Biochemist: The target is a bacterial DUF488 domain-containing protein, and the binder is a 94-residue minibinder.

The target sequence is MSREARIRVARIYDDVEPDDGQRVLVDRIWPRGIRKDDPRVGIWCKGVAPSTELRQWYHHQPERFDEFAARYEAELSGSAALAELHTLAQGGVVTLVTATREVAGSHVAVLANLLKAR

The starting binder is SAAEEVQERISMRLIGMLMNNIRMSMRRYLILRRRGADPKRLRRLAAILMSTLNRVLKYIARFYATMSHVPARSRRAIRRVYREIARKQRILRQ

Backbone model:
């Protein structure tokens, strides 16, 4: 019997919290000012990030979020990177980290929903 | 089965990614320790590293529990991971 995955979200610039479990950077582009060995990164899983085209189209326009989420979920269909992330979450708490300022309106919100639904 | 082969590849790749992250974090920890960093900071970093090492052990146990057969190649790689984990745990407890 699988335990229900517990998914947290944070910005990469936030301090590491003890309850974060495994932190996973889910941005395509490496965040500014973050060293390669920075403990705040954890694992870099850039393969789950939205395509550059989709990210640029979205341009953080909140009214587009529903369409962004649907298109992003379509990009993730059959993704080996998403399967890796799902497997990781089955083993305990995962914190999805991003450099994006508005986490709730970002790809991280979509990912968190996908991982919690399983 | 084909499904088990896919899961083996995913699991072995995940274990590799976790161990690479541990190696990088361990290097940083040892550099800080050698430079005489604050003992409270070192204890916190060591606890995080220990937790991550234990998570890899849990993933390996789950991997073996879900597979009907694990190829010799993967078993050998996992034995090397076990040895590496044990070595790093000893260093962290010093």
């Amino acid at each position: 019997m699988s335990r229900e995955a517990r998914i947290r979200v944070a910005r990469i610039y936030d301090d590491v919290e003890p309850d974060d479990g495994q932190r996973v950077l889910v941005d395509r582009i490496w965040p500014r000012g973050i060293r390669k060995d920075d403990p705040r990164v954890g694992i870099w899983c850039k393969g789950v990030a939205p395509s550059t085209e989709l990210r640029q189209w979205y341009h953080h326009q909140p009214e587009r979020f529903d369409e962004f989420a649907a298109r992003y979920e379509a990009e993730l269909s059959g993704s080996a990177a998403l399967a890796e992330l799902h497997t990781l979450a089955q083993g305990g708490v995962v914190t999805l980290v991003t450099a994006t300022r508005e986490v709730a309106g970002s790809h991280v919100a979509v990912l968190a929903n996908l991982l919690k639904a399983r | 089965s084909a499904a088990e082969e896919v899961q083996e590849r995913i699991s072995m790749r995940l274990i590799g990614m976790l161990m690479n992250n541990i190696r990088m974090s361990m290097r940083r920890y040892l550099i800080l320790r050698r430079r005489g960093a604050d003992p409270k900071r070192l204890r916190r970093l060591a606890a995080i590293l220990m937790s991550t090492l234990n998570r890899v052990l849990k993933y390996i146990a789950r991997f073996y529990a879900t597979m009907s057969h694990v190829p010799a190649r993967s078993r050998r790689a996992i034995r090397r991971v076990y040895r590496e984990i044990a070595r790093k745990q000893r260093i962290l407890r010093q």

Where do they meet?

Structural biologist: Two binder helices lie across a site that includes the target's helix from E84 to G91, its strand residues Q22 and R23, and its loops around V16 and from R35 to W44. Every structure and binding outcome we discuss is a computed prediction, with no assay measurement behind it. Each design is compared with the best one so far, the template.

Biochemist: What does N21L do?

Structural biologist: N21, on binder helix 1, rests against target G42 and hydrogen bonds to its backbone. Leucine is predicted to impair binding severely. The binder can no longer be placed reliably, so I can only infer that a bulkier, nonpolar side chain sits badly against that polar backbone.

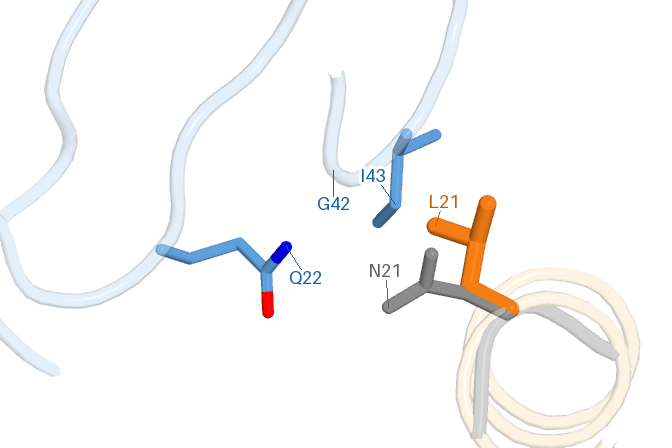
N21L is laid onto the template's pose beside target Q22, G42 and I43, with the old side chain gray, the new one orange and target residues blue. In every panel, a dashed line is a polar contact in that particular model; the text follows the consensus of the predictions, so the two can differ.

Biochemist: And L18S, on the same helix?

Structural biologist: L18 lies against target Q22 and I43. This mutation is predicted to impair binding, and the binder's position becomes uncertain. Serine is probably too small and polar to cover that patch.

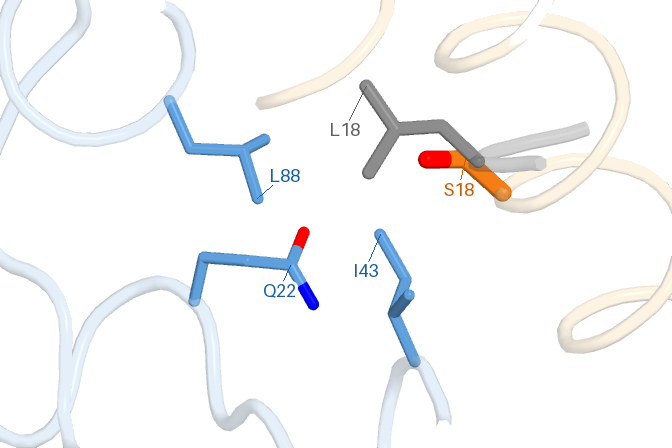
L18S is shown with target Q22, I43 and L88.

Biochemist: What about Y59F, on helix 2?

Structural biologist: Y59 contacts target L88 and G91 and hydrogen bonds to the L88 backbone. Phenylalanine is predicted to improve binding greatly, and this design becomes the template. The ring now meets target T87, while binder R13 loses its packing against target E84. Those contacts hardly explain so large a gain; perhaps burying the hydroxyl costs more than its hydrogen bond repays.

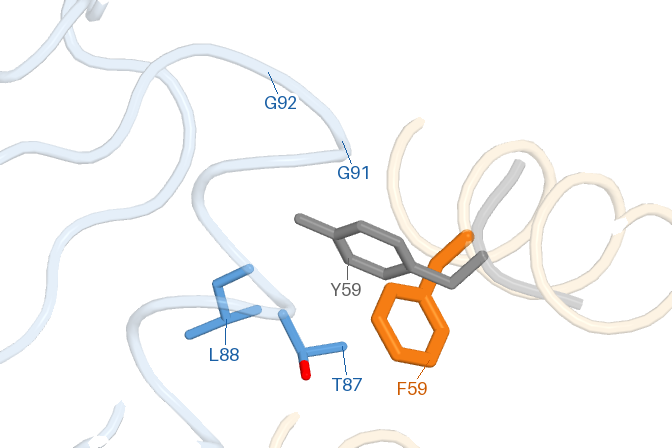
Y59F appears beside target T87, L88, G91 and G92.

Biochemist: How do I10E, R13M and R55K fare together?

Structural biologist: On helix 1, I10 touches target E84 and R13 forms a salt bridge with it. On helix 2, R55 hydrogen bonds to target Q22 and the G21 backbone. The combination is predicted to impair binding sharply, leaving no dependable pose. Putting an acid beside E84 while removing its positive partner could cause repulsion, but no single mutation can be blamed.

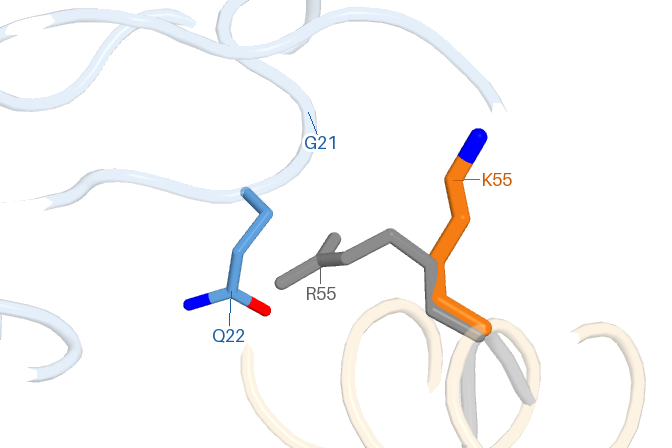
R55K is laid onto the template's pose near target G21 and Q22.

Biochemist: What happens with R55T alone?

Structural biologist: It replaces the same arginine, with its bonds to target G21 and Q22, and is predicted to impair binding. Threonine only grazes Q22. Binder L18 and L45 gain contacts with target L88 and P39, respectively, but these apparently cannot make up for the short side chain's lost interactions.

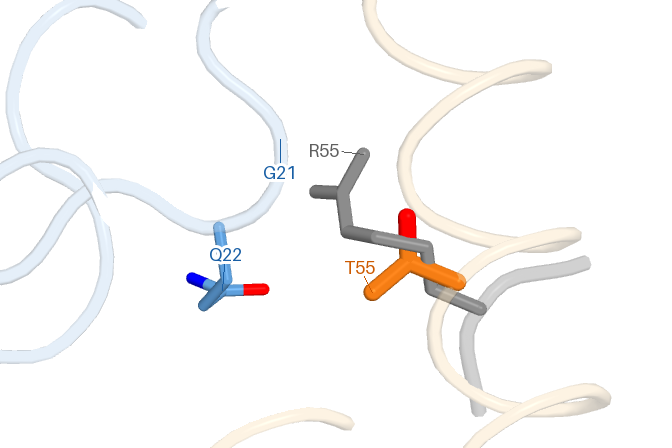
R55T is drawn with target G21 and Q22.

Biochemist: And R55F?

Structural biologist: Again the arginine's hydrogen bonds to target G21 and Q22 are given up. This mutation is predicted to improve binding, so it joins the template. The ring lies against target Q22, L88, G91 and G92, and binder F59 now reaches L88, though binder M17 and R62 lose contacts. Binder L18 and L45 gain the same contacts as with threonine, which suggests that the broad nonpolar side chain makes the difference.

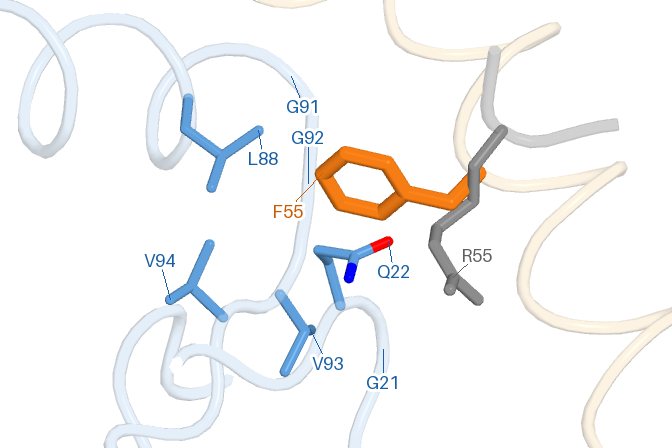
R55F is shown among target G21, Q22, L88 and G91 to V94.

Biochemist: What about T52R with K58S?

Structural biologist: Both sit on helix 2, where T52 just brushes target Q22 and K58 brushes target G91. The pair is predicted to improve binding, and both are carried forward. R52 hydrogen bonds to the backbone of target P39, despite nearing the positive target R23, while S58 still makes little contact. The longer reach at 52 is a plausible cause, but neither mutation is isolated.

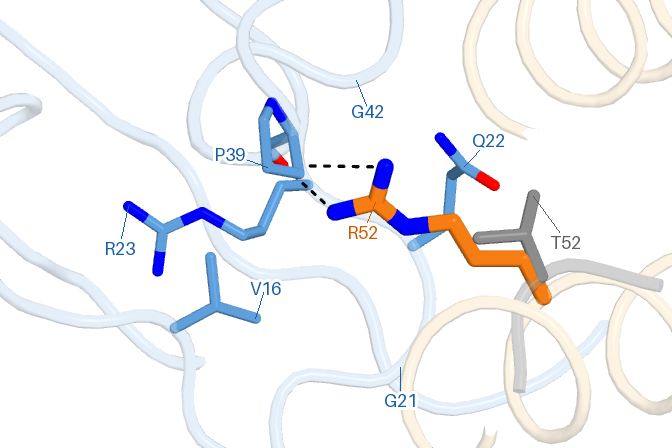
T52R appears with nearby target residues, including Q22, R23 and P39.

Biochemist: How does N21T with R62H compare?

Structural biologist: N21 touches target G42 and I43 and bonds to the G42 backbone; R62, on helix 2, leans on target Q90. Predicted binding is about the same, so the template stays. Both new residues keep the packing. T21 lacks the hydrogen bond, while binder S58 gains one to the target G91 backbone. Position 21 seems to manage without its bond when the side chain is small and polar.

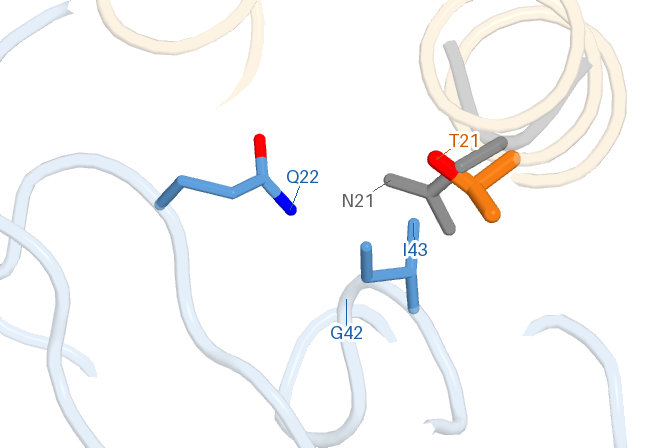
N21T is drawn beside target Q22, G42 and I43.

Biochemist: What of R44W, S51Y and F59N, all on helix 2?

Structural biologist: R44 and S51 hydrogen bond to the target backbone at V16 and P18, respectively, and F59 covers target T87, L88 and G91. Together the mutations are predicted to impair binding. W44 keeps a bond to V16 and Y51 meets target P18 and G21, but N59 scarcely reaches the ring's former partners. Losing that nonpolar cover is the likeliest cause, although the other mutations may contribute.

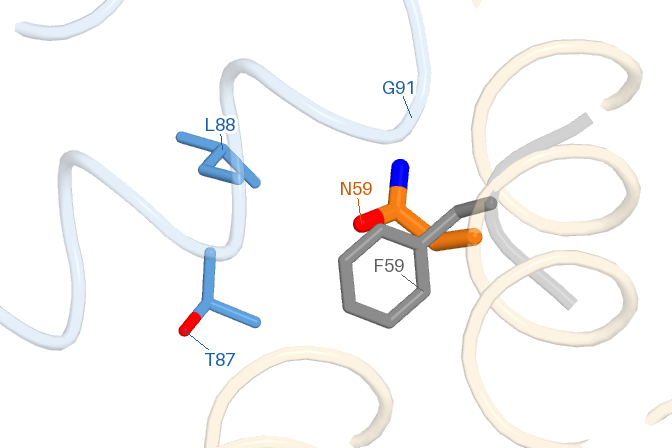
F59N is shown with target T87, L88 and G91.

Biochemist: And L18P with F55W?

Structural biologist: L18 contacts target Q22, I43 and L88, while F55 spans target Q22, L88, G91, G92 and V94. This design is predicted to impair binding greatly. Proline loses the L88 contact; tryptophan trades G91 and V94 for target G21 and a bond to the V93 backbone. Proline may distort helix 1, and the larger ring may fit poorly, but their effects cannot be separated.

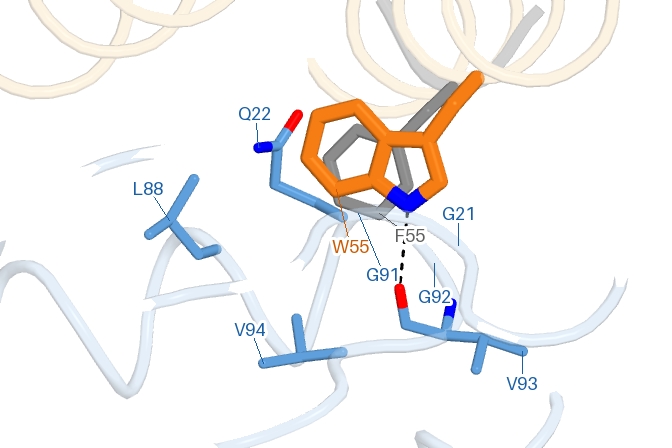
F55W appears among target G21, Q22, L88 and G91 to V94.

Biochemist: What does R28Q change?

Structural biologist: R28, on helix 1, holds its positive charge near target R35. Glutamine leaves predicted binding essentially unchanged and is not kept. It rests against target D37. Any relief from repulsion may be offset by losing a positive charge near that acid.

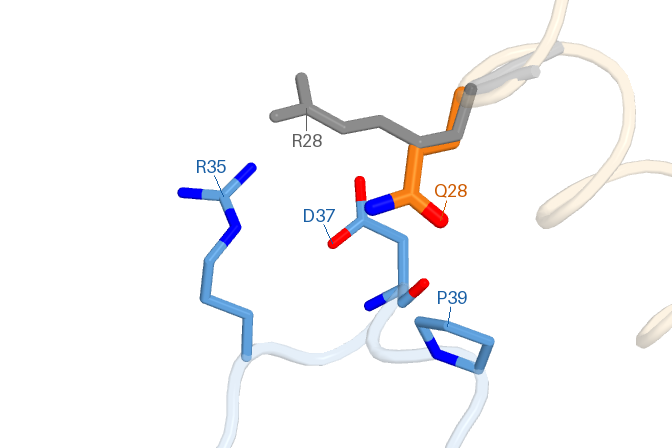
R28Q is drawn with target R35, D37 and P39.

Biochemist: How about R13Y with R62Q?

Structural biologist: R13 packs against target E84 and forms a salt bridge with it, and R62 touches target Q90. The prediction shows no real change in binding. Both replacements keep their neighbours, so the salt bridge looks dispensable. Elsewhere, binder S58 gains its bond to target G91 as binder R44 loses its bond to target V16.

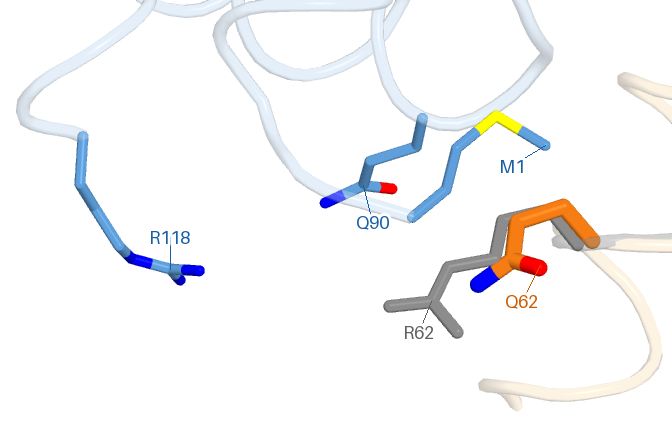
R62Q is shown near target M1, Q90 and R118.

Biochemist: And R13N, I48L and R62N?

Structural biologist: R13 and R62 meet target E84 and Q90 as before, and I48, on helix 2, touches target V16. Binding is predicted to stay level, and the template stands. N13 hydrogen bonds to E84, L48 shifts to target P39, and N62 stays against Q90, with the same exchange of bonds at binder S58 and R44. These positions appear to accept alternative contacts.

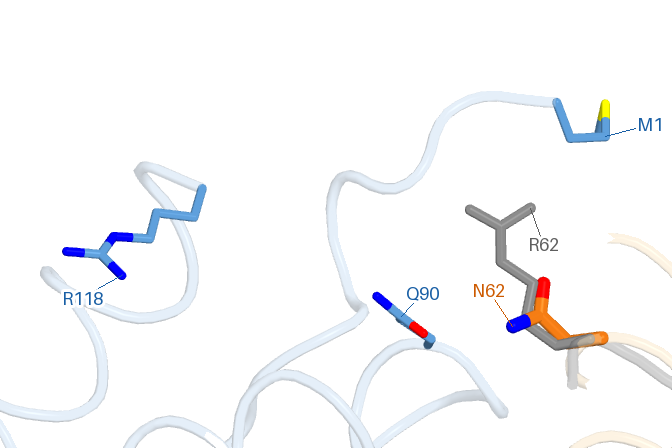
R62N appears near target M1, Q90 and R118.

Biochemist: What happens with M24Q?

Structural biologist: M24, on helix 1, lies against target K36 and D37. Glutamine is predicted neither to improve nor to impair binding appreciably. It keeps only D37, and binder S58 again bonds to target G91. The K36 contact probably contributes little.

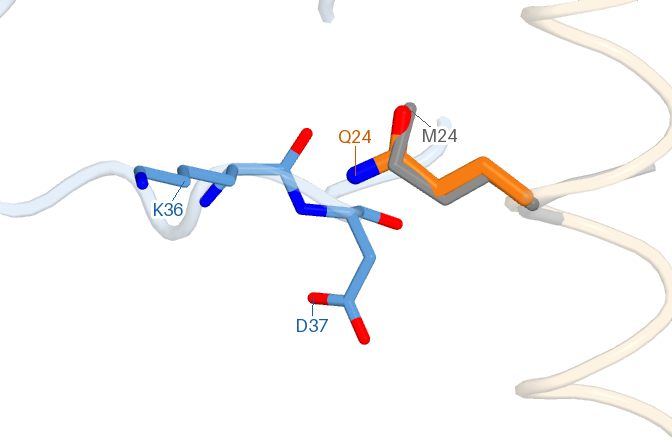
M24Q is drawn beside target K36 and D37.

Biochemist: What about F55I?

Structural biologist: F55 covers target Q22, L88, G91, G92 and V94. Predicted binding is much the same with isoleucine, so phenylalanine stays. I55 touches only target G21 and Q22, and binder F59 loses target L88 and G91. The contacts do not explain this tolerance, but a sizeable hydrophobic side chain may be enough without a ring.

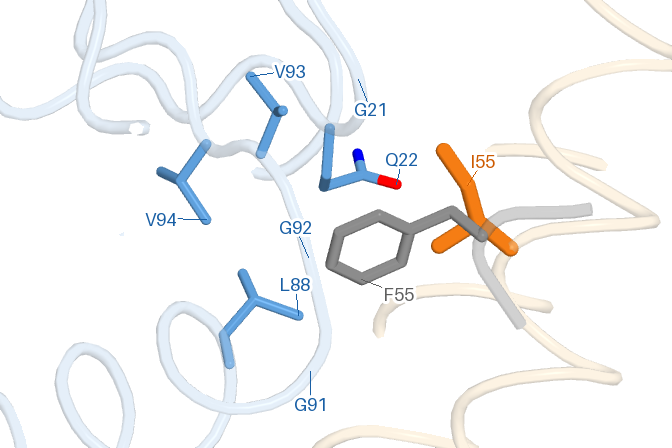
F55I is shown among target G21, Q22, L88 and G91 to V94.

Biochemist: And N21S?

Structural biologist: N21 contacts target G42 and I43 and bonds to the G42 backbone. Serine makes little difference to predicted binding and is not adopted. It keeps the hydrogen bond while losing the packing, consistent with a position suited to small polar residues.

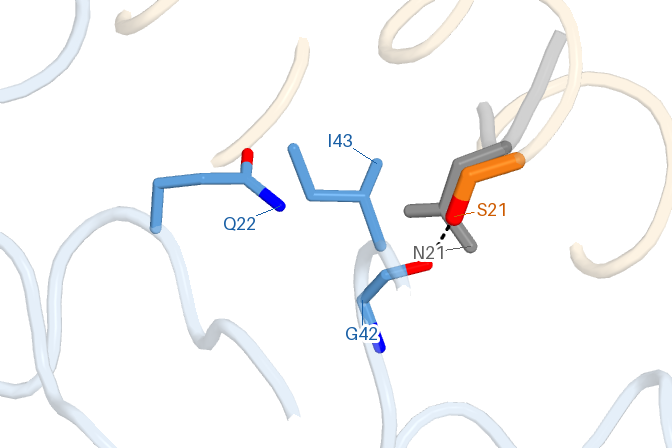
N21S appears with target Q22, G42 and I43.

Biochemist: How do S25V, I31R and R52Y fare?

Structural biologist: On helix 1, S25 skims target D37 and I31 has no consistent partner. R52 bonds to the target P39 backbone, close to target R23. The trio is predicted to improve binding and becomes the template. V25 meets P39, and R31 forms a salt bridge with D37, though near target R35. Y52 keeps the P39 bond and lies against target Q22 and R23.

Binder I48 also gains P39 and S58 bonds to target G91, while binder N21 and R44 lose their bonds to the target backbone. Fuller packing around the loop and less repulsion at R23 could both help, but the credit belongs to the set.

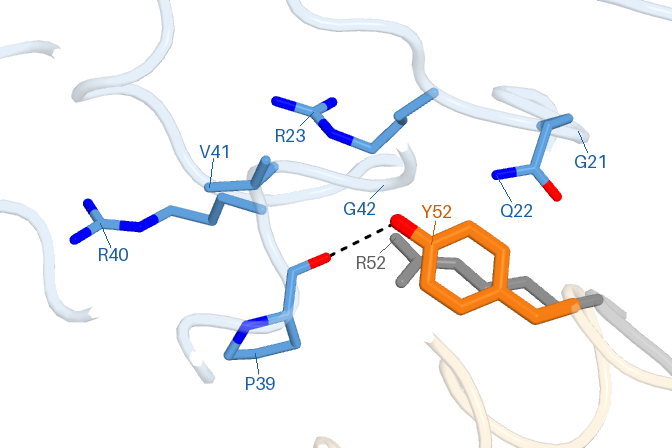
R52Y is drawn with target G21 to R23 and P39 to G42.

Biochemist: What does N21S do on this template?

Structural biologist: Here N21 touches target G42 without a hydrogen bond. Binding is predicted to remain about the same, so asparagine stays. Serine restores the G42 backbone bond, and binder R44 regains its bond to target V16. Extra hydrogen bonds need not help, perhaps because they replace bonds to water.

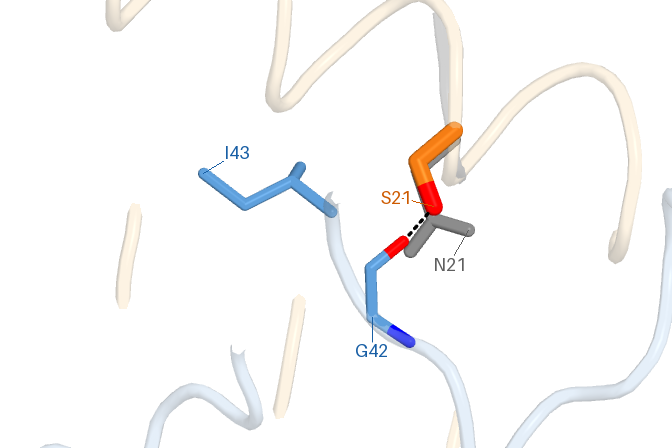
N21S is shown beside target G42 and I43.

Biochemist: Which design ranks highest overall?

Structural biologist: The one carrying S25V, I31R, T52Y, R55F, K58S and Y59F. Together they are predicted to improve binding greatly over the start, with a confidently modelled interface.

Its sequence is SAAEEVQERISMRLIGMLMNNIRMVMRRYLRLRRRGADPKRLRRLAAILMSYLNFVLSFIARFYATMSHVPARSRRAIRRVYREIARKQRILRQ

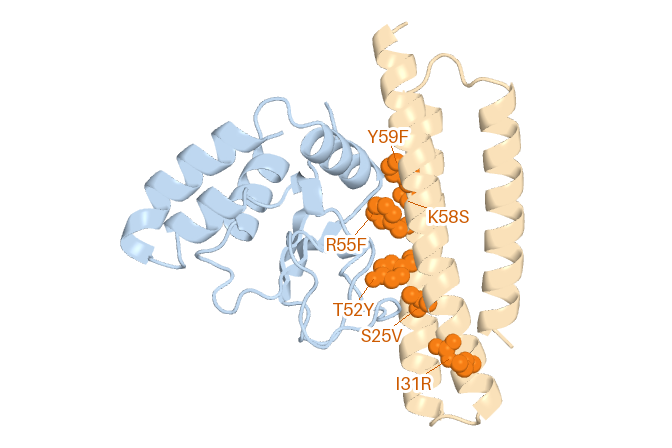
The whole complex shows the target in pale blue and the binder in pale orange, with side chains that differ from the start as orange spheres.

Biochemist: So what does this target want from a binder?

Structural biologist: The predictions favor a hydrophobic face, formed by binder L14, L18, F55 and F59, over target Q22, I43, T87, L88 and G91. Single mutations support phenylalanine over tyrosine at 59, leucine over serine at 18, and phenylalanine or isoleucine at 55. Binder position 21 suits a small polar residue against the target G42 backbone.

Around target D37, P39 and R23, they favor binder V25, R31 and Y52 as a group, while binder positions 13, 24, 28, 48 and 62 tolerate some substitution. They argue against leucine at 21 and threonine at 55 and, less certainly because other mutations come with them, against glutamate at 10, proline at 18 and asparagine at 59.